Q: The target is a lipocalin family protein from Longimicrobium sp. The site mixes hydrophobic side chains with charged ones and exposed backbone, so how does a small binder cover the greasy parts without stranding polar groups?
Target: MLRGRFLIAMLIALAATLAGCGDPAGSDGITGEYTLRTVNGTAVPATLDPMTSIQAGSLELRRGGRFSFTIESSVPGSGPIPDRRVTTEEGTYTSSGSTISLFYEDVDANAVPVTGVVSGNTLTLAMPFGGAWVFVR
Starting 71-residue minibinder: SELLDKIRKVFVDFFKEKDKIKKKDKEKRKELLAKVKKALKEAFKDHPELPETEEQFAENLKFMLNSPPIN

Backbone model:
């Protein structure tokens, strides 16, 4: 049963015992389009590894609990000039307090969600083996 | 370096193969990832001191599975 709807923070002490309350995934508090600023502390364009440069990125959190994640990268091509590519991932997200979890739609079973923290206008993702990616809206 | 040349080839081959795979074909994407992990393991066979670096390249390529070329 889902609901998980919190009415108001001040009523949480008693409301939490009687009914789930809280913002639904995708509330106005954290929704919007976040623009990638840094990868592991380096401002984009930033090297992710010796073969991959991250040129730009965005993460859109929509009301209703869906997200879109778009990254523009520069990678090896068949010639001497790197190829530019766009990675797009979509899925659903949940939030609890300042913590956010992204569940990618196109991952294998048993995939671990990508987690992060939202603080004001800043969203930081803990990328697997890639460290911290910081987005700002 | 010789290792970086091998890794570059794995990346180039990965993008050539992924461009042939339809986005919805999860089975071929899974097969491609397995092939890439095997190629990375072969590239790193003379570098047993670098297992976490090998895994980082594999995860980065997995992240790139949905990266069509820009028009």
């Amino acid at each position: 049963m889902l609901r998980g709807r919190f009415l108001i923070a001040m009523l949480i002490a008693l409301a939490a015992t009687l009914a789930g309350c809280g913002d639904p995934a995708g509330s106005d508090g954290i929704t919007g389009e976040y623009t990638l600023r840094t990868v592991n502390g380096t401002a984009v364009p930033a090297t992710l590894d010796p073969m991959t440069s991250i040129q730009a990125g965005s993460l859109e959190l929509r009301r209703g609990g869906r997200f879109s994640f778009t990254i523009e990268s520069s990678v090896p091509g068949s010639g001497p000039i790197p190829d530019r590519r766009v990675t797009t991932e979509e899925g659903t997200y949940t939030s609890s307090g300042s913590t956010i979890s992204l569940f990618y739609e196109d991952v294998d079973a048993n995939a671990v969600p990508v987690t992060g923290v939202v603080s004001g206008n800043t969203l930081t993702l803990a990328m697997p083996f890639g460290g911290a990616w910081v987005f700002v809206r | 370096s010789e290792l970086l040349d091998k890794i570059r080839k794995v990346f180039v081959d990965f993008f050539k193969e992924k461009d042939k795979i339809k986005k919805k074909d999860k089975e071929k994407r899974k097969e491609l990832l397995a092939k890439v992990k095997k190629a990375l393991k072969e590239a790193f066979k003379d570098h047993p001191e670098l297992p976490e670096t090998e895994e980082q390249f594999a995860e980065n390529l997995k992240f790139m599975l949905n990266s069509p070329p820009i028009n």

A: It starts with helix 1 against target M51, P76 and R85, helix 3 against D49, F129 and a hydrophobic patch, and a short strand paired with target R84 to V86. All structures and binding outcomes here are computed, not measured. Each design is compared with the baseline, the best one so far.

Q: Binder M64, in helix 3, only grazes target S73, V75 and T87. Is M64L predicted to be at least as good as the start?

A: Yes, it surpasses it and becomes the baseline. L64 packs against V75, and binder R8 gains a hydrogen bond to the target's G79 backbone. The less flexible leucine may settle better here.

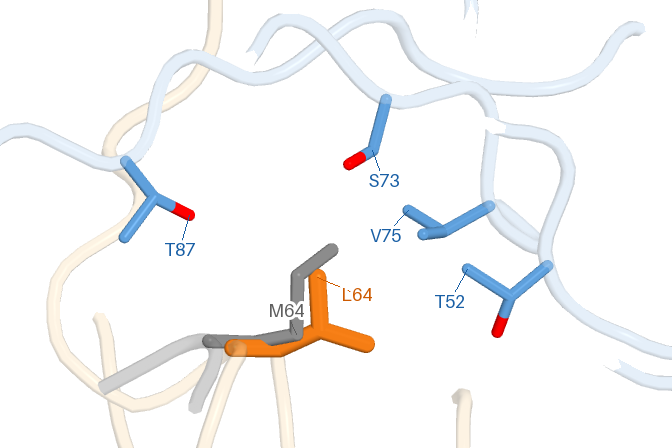
M64L near target S73, V75 and T87, with the old side chain gray, the new one orange and target residues blue. The close-ups each come from a single predicted structure, whose polar contacts are dashed; the text goes by what most predictions agree on, which may be fewer bonds.

Q: Binder N60, in helix 3, touches target L48 and hydrogen-bonds to D49; strand residue S67 contacts R85 and T87. Does N60Y/S67G bind more tightly?

A: No, far less tightly in the prediction. The pose shifts, Y60 meets D49 and F129 and hydrogen-bonds to T52, and G67 makes no lasting contact. Tyrosine's bulk or glycine's flexibility could be responsible.

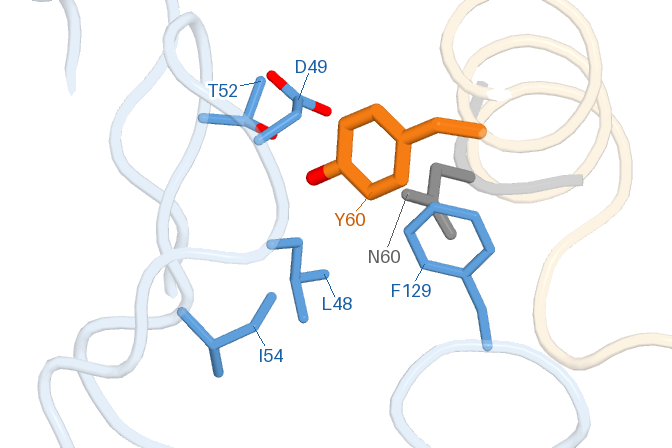
N60Y near target L48, D49, T52 and F129.

Q: Binder F15, in helix 1, lies on target V75 and R85; F63, in helix 3, on F69, I71, M127 and W133. Does F15Y/F63E help or harm?

A: It is predicted to harm. In a shifted pose, Y15 keeps its partners and hydrogen-bonds to T52, while E63 trades the patch for F129. A carboxylate probably suits that greasy patch poorly, though the edits are not separated.

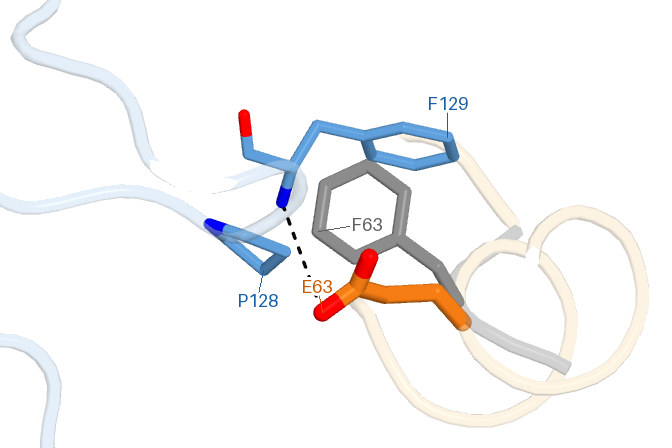
F63E near target P128 and F129, with the old binder laid onto the new pose.

Q: Binder F11, in helix 1, touches target M51 and P76; E55, in helix 3, touches F129. How would F11Y/E55K change the interaction?

A: It likely wouldn't, by prediction, so the baseline stays. Y11 keeps the packing and hydrogen-bonds to D49, while K55 loses touch. Both effects may be small, or they may cancel.

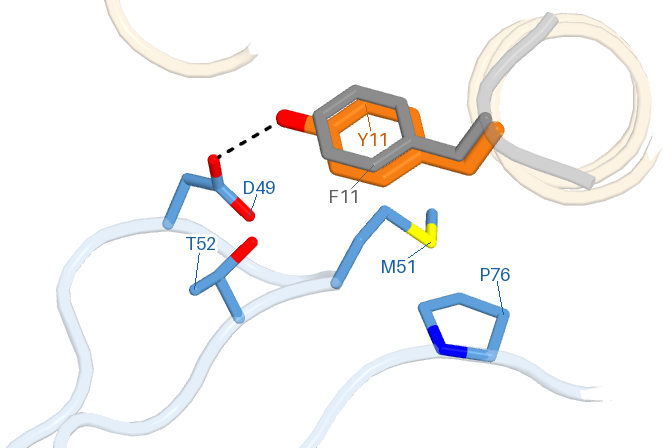
F11Y near target D49, M51 and P76.

Q: Gain, loss or no change from N60V, at the binder asparagine that meets target L48 and D49?

A: A large predicted loss, with no reliable pose. Valine cannot make the hydrogen bond to D49, which may matter in this baseline.

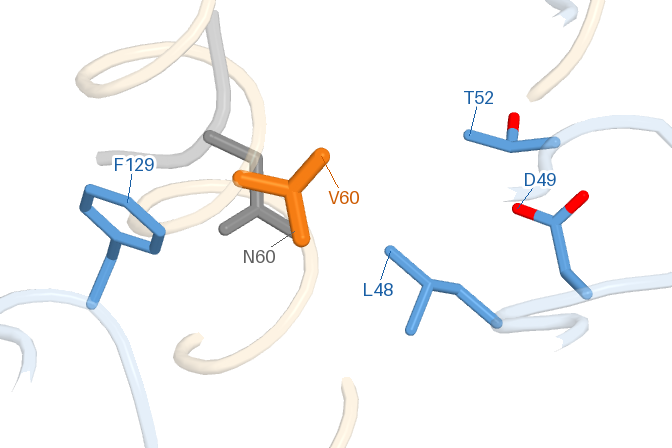
N60V near target L48, D49 and F129.

Q: Binder F15 covers target V75 and R85, and strand residue P68 pairs backbones with V86. What is the expected affinity change for F15D/P68L?

A: A large decrease, and the binder cannot be placed with confidence. Losing the ring at 15 is a plausible cause, but leucine may contribute.

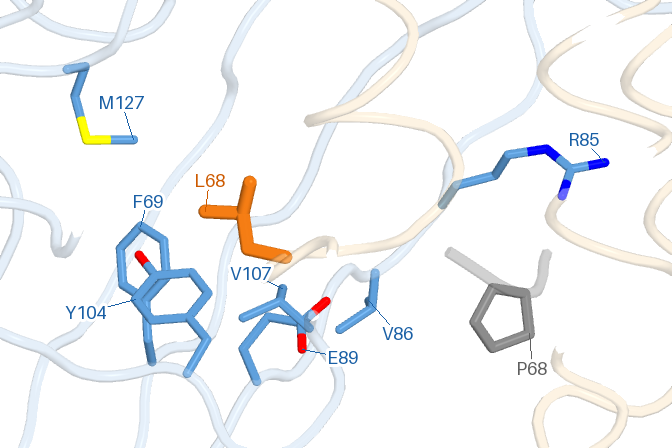
P68L near target R85, V86 and E89, with the variant laid onto the earlier design's pose.

Q: Binder F63 sits on target F69, I71, M127 and W133. Does F63W at least match the baseline?

A: No, it is predicted to fall far short. W63 leaves F69, keeps the others and reaches L48 and I54. The larger ring may fit awkwardly in this arrangement, though the contacts alone don't explain the drop.

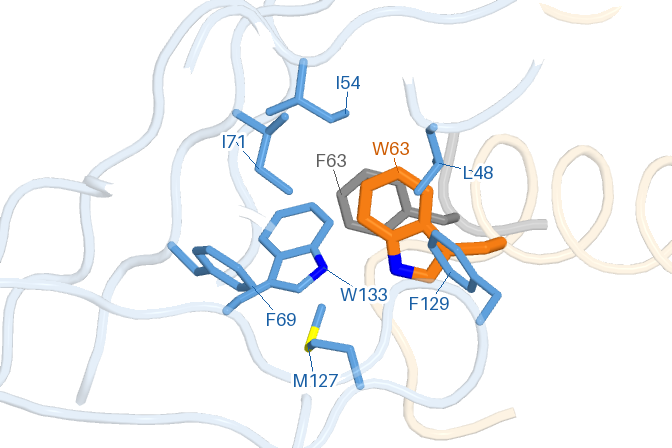
F63W among target L48, I54, F69, I71, M127 and W133.

Q: Binder R8, in helix 1, touches target M51 and P76 and hydrogen-bonds to the G77 and G79 backbone. Does R8I bind more tightly?

A: No, modelled binding is much weaker. I8 retains only M51. Arginine's reach and hydrogen-bond donors probably hold this target loop, and isoleucine has neither.

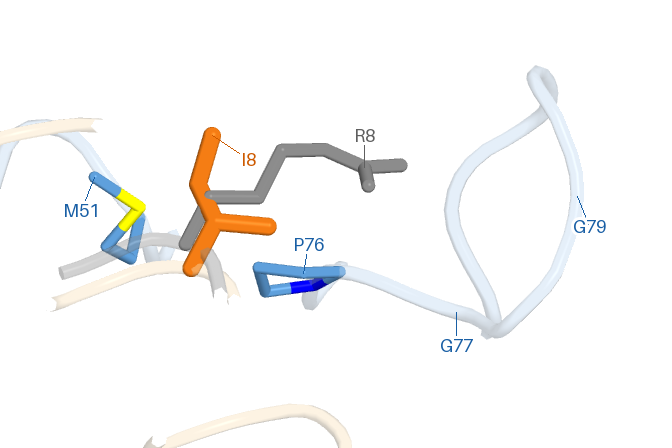
R8I near target M51, P76, G77 and G79.

Q: Binder K26, in helix 2, just brushes target D106. Does K26E help or harm?

A: It harms predicted binding greatly. E26 has no stable partner, and binder F63 loses F69 and M127. Repulsion from target D106 and D108 is a likely reason, since charges interact without touching.

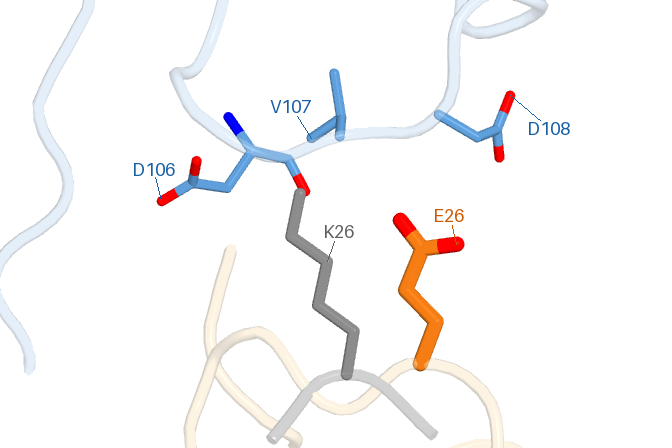
K26E near target D106, V107 and D108.

Q: Binder D19, in helix 1, forms a salt bridge with target R85; F57, in helix 3, lies on D49, P50 and M51. What would D19W/F57W do?

A: It would greatly weaken the predicted interaction, leaving no dependable pose. The loss of the charge pair, crowding at 57, or both could explain it.

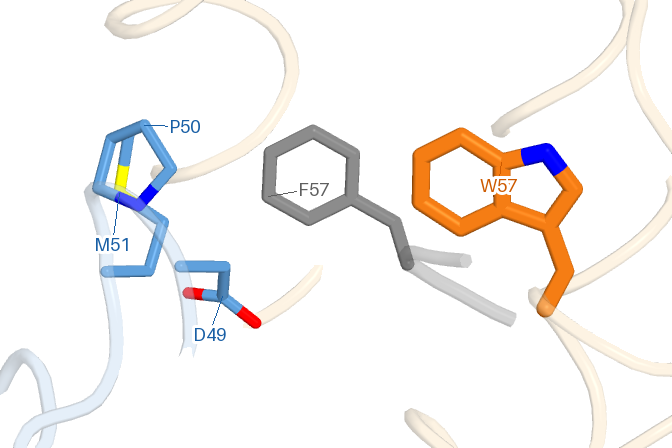
F57W near target D49, P50 and M51, with the variant laid onto the earlier design's pose.

Q: Gain, loss or no change from F15S alone, at the binder ring over target V75 and R85?

A: A large computed loss, with the pose uncertain. This isolates position 15 and suggests that serine is too small and polar to cover that surface.

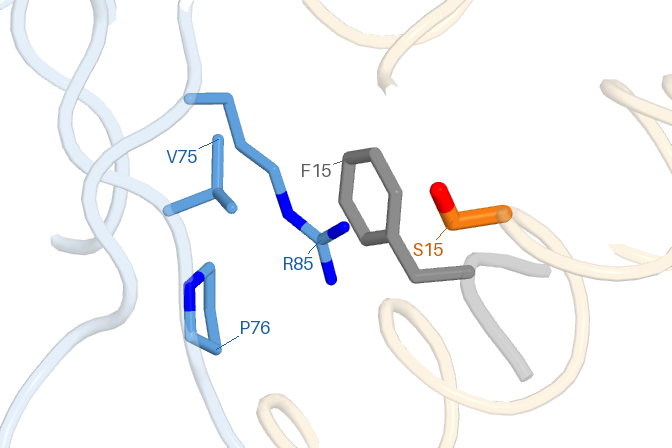
F15S near target V75, P76 and R85.

Q: Binder R29, in helix 2, makes marginal contact with target D106. What affinity change is expected for R29K?

A: None to speak of, and R29 stays. K29 has no persistent contact, but it keeps the positive charge, which may be enough here.

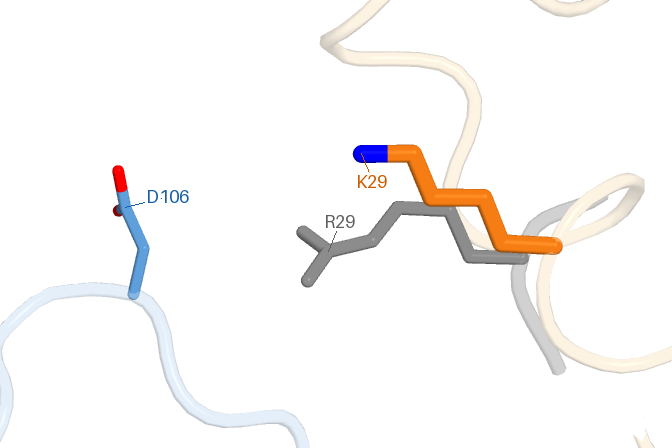
R29K near target D106.

Q: Binder K23, in a loop, hydrogen-bonds to the target's T88 backbone. Does K23L hold its own against the baseline?

A: No, its predicted binding is far weaker. L23 rests on D106 and V107, the pose shifts, and binder Q56 and E59 lose F129. Removing a donor and a positive charge beside an acidic loop may unsettle the binder.

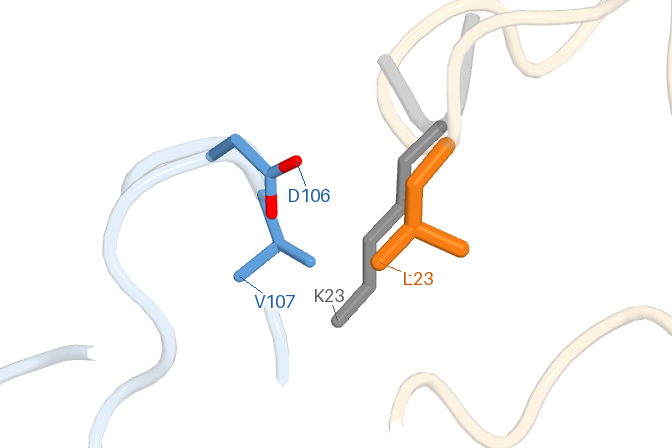
K23L near target D106 and V107, with the old binder laid onto the new pose.

Q: Binder R8 holds the target's P76 to G79 loop, and F15 covers V75 and R85. Is R8L/F15R a tighter binder?

A: No, it is predicted to be far weaker, with no trustworthy pose. Both positions have suffered from single edits, and R15 may also repel target R85.

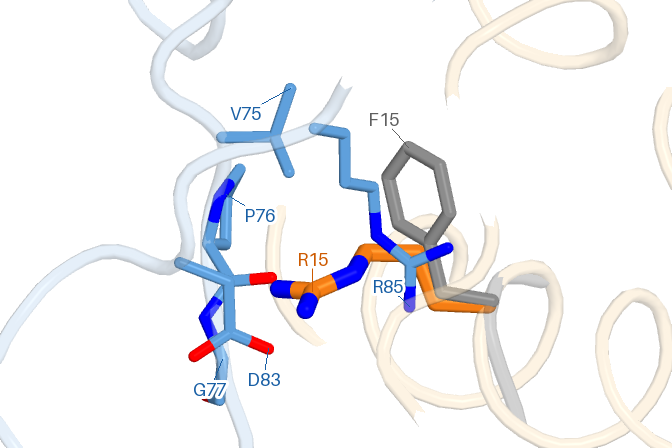
F15R near target V75, D83 and R85, with the variant laid onto the earlier design's pose.

Q: Binder P68 pairs its backbone with target V86. Does P68E help or harm?

A: It helps in the prediction and becomes the baseline. E68 keeps the pairing and binder S67 adds a hydrogen bond to R85, although F63 loses F69, M127 and W133. Removing proline's constraint may let the strand settle; the glutamate shows no salt bridge.

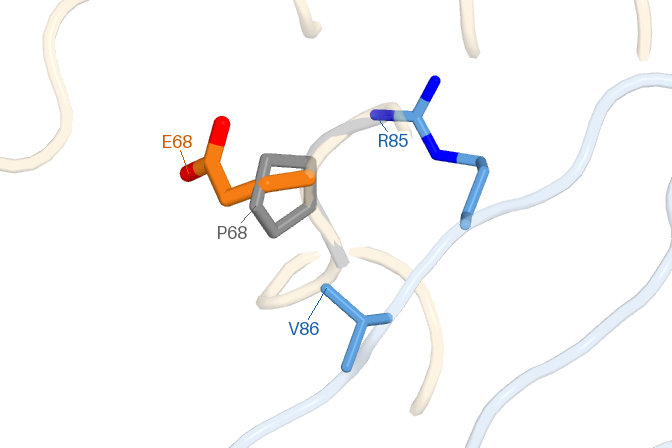
P68E near target R85 and V86.

Q: Binder F63 now touches target I71 and T87. How would F63W change the interaction on this baseline?

A: Predicted binding barely moves, so F63 stays. W63 keeps both partners and adds I54, F129 and W133. The same edit was very costly before P68E, which may have changed the room available to the ring.

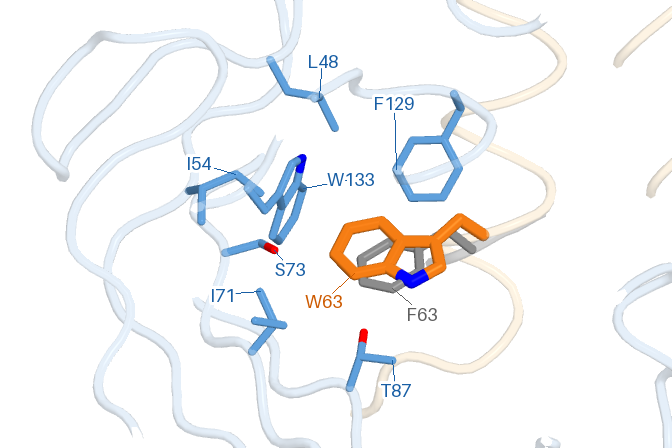
F63W among target I54, I71, T87, F129 and W133.

Q: Binder K26 currently has no stable partner, and N60 still meets target L48 and D49. Gain, loss or no change from K26R/N60V?

A: A predicted gain, and both edits enter the baseline. R26 forms a salt bridge with D108, V60 packs against F129, and binder R29 pairs with D106, while L64 loses V75. The new charge pairs may offset the lost D49 hydrogen bond. N60V alone fared badly, but that was before P68E, so neither edit can take sole credit.

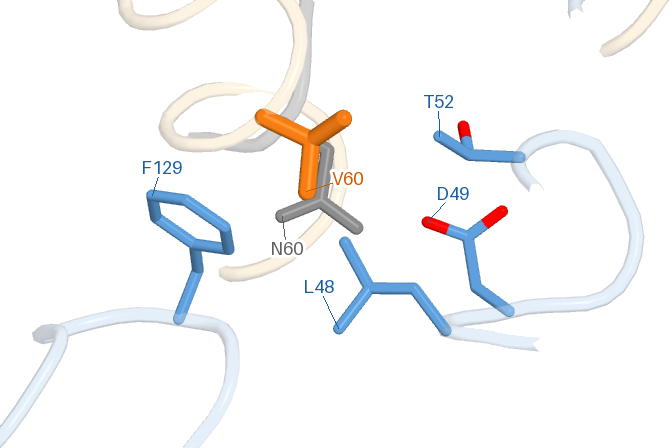
N60V near target L48, D49, T52 and F129.

Q: In binder helix 1, L4 touches target P50 and M51, and I7 touches M51. What is the expected affinity change for L4I/I7F?

A: A decrease. Both keep their partners, but binder F57 loses M51 and F63 loses W133. The altered shapes may disturb neighboring packing.

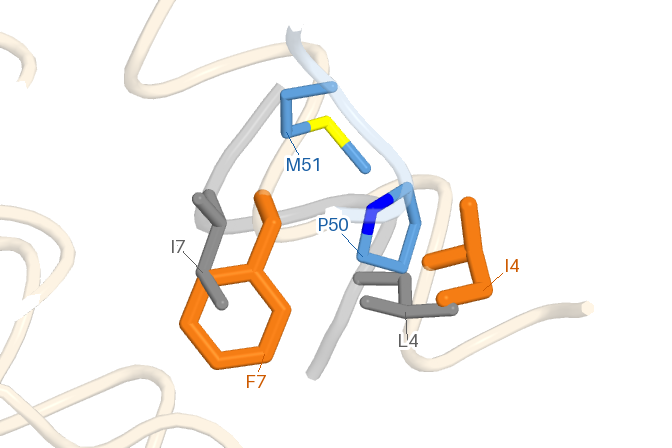
L4I/I7F near target P50 and M51.

Q: Which design is best overall?

A: The one carrying K26R/N60V/M64L/P68E, predicted to bind far better than the start, with a confidently modelled interface.
Final sequence: SELLDKIRKVFVDFFKEKDKIKKKDREKRKELLAKVKKALKEAFKDHPELPETEEQFAEVLKFLLNSEPIN

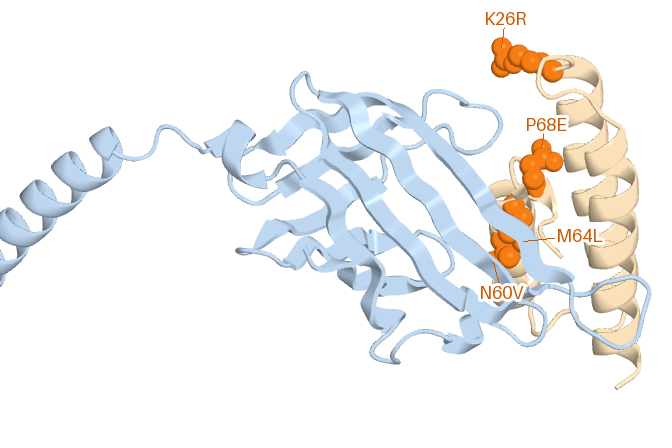
The final complex, with the target pale blue, the binder pale orange and side chains that differ from the start as orange spheres.

Q: What does this target want from a binder?

A: The predictions favor hydrophobic cover for target P50, M51 and P76 from binder L4, I7, F11 and F57, an aromatic ring at 15 over V75 and R85, and phenylalanine at 63 on the patch around I71 and W133. They favor arginine at 8 for the glycine loop's backbone, and positive side chains at 23, 26 and 29 facing acidic D106 and D108. The best design also keeps D19 paired with R85 and its strand bonded to R84 through V86, with glutamate preferred to proline at 68 and leucine to methionine at 64.

They disfavor a small polar residue at 15, aliphatic replacements at 8 or 23, and negative charge at 26 and probably 63. Valine at 60 and tryptophan at 63 depend on the rest of the binder, and extra contacts alone do not ensure better predicted binding.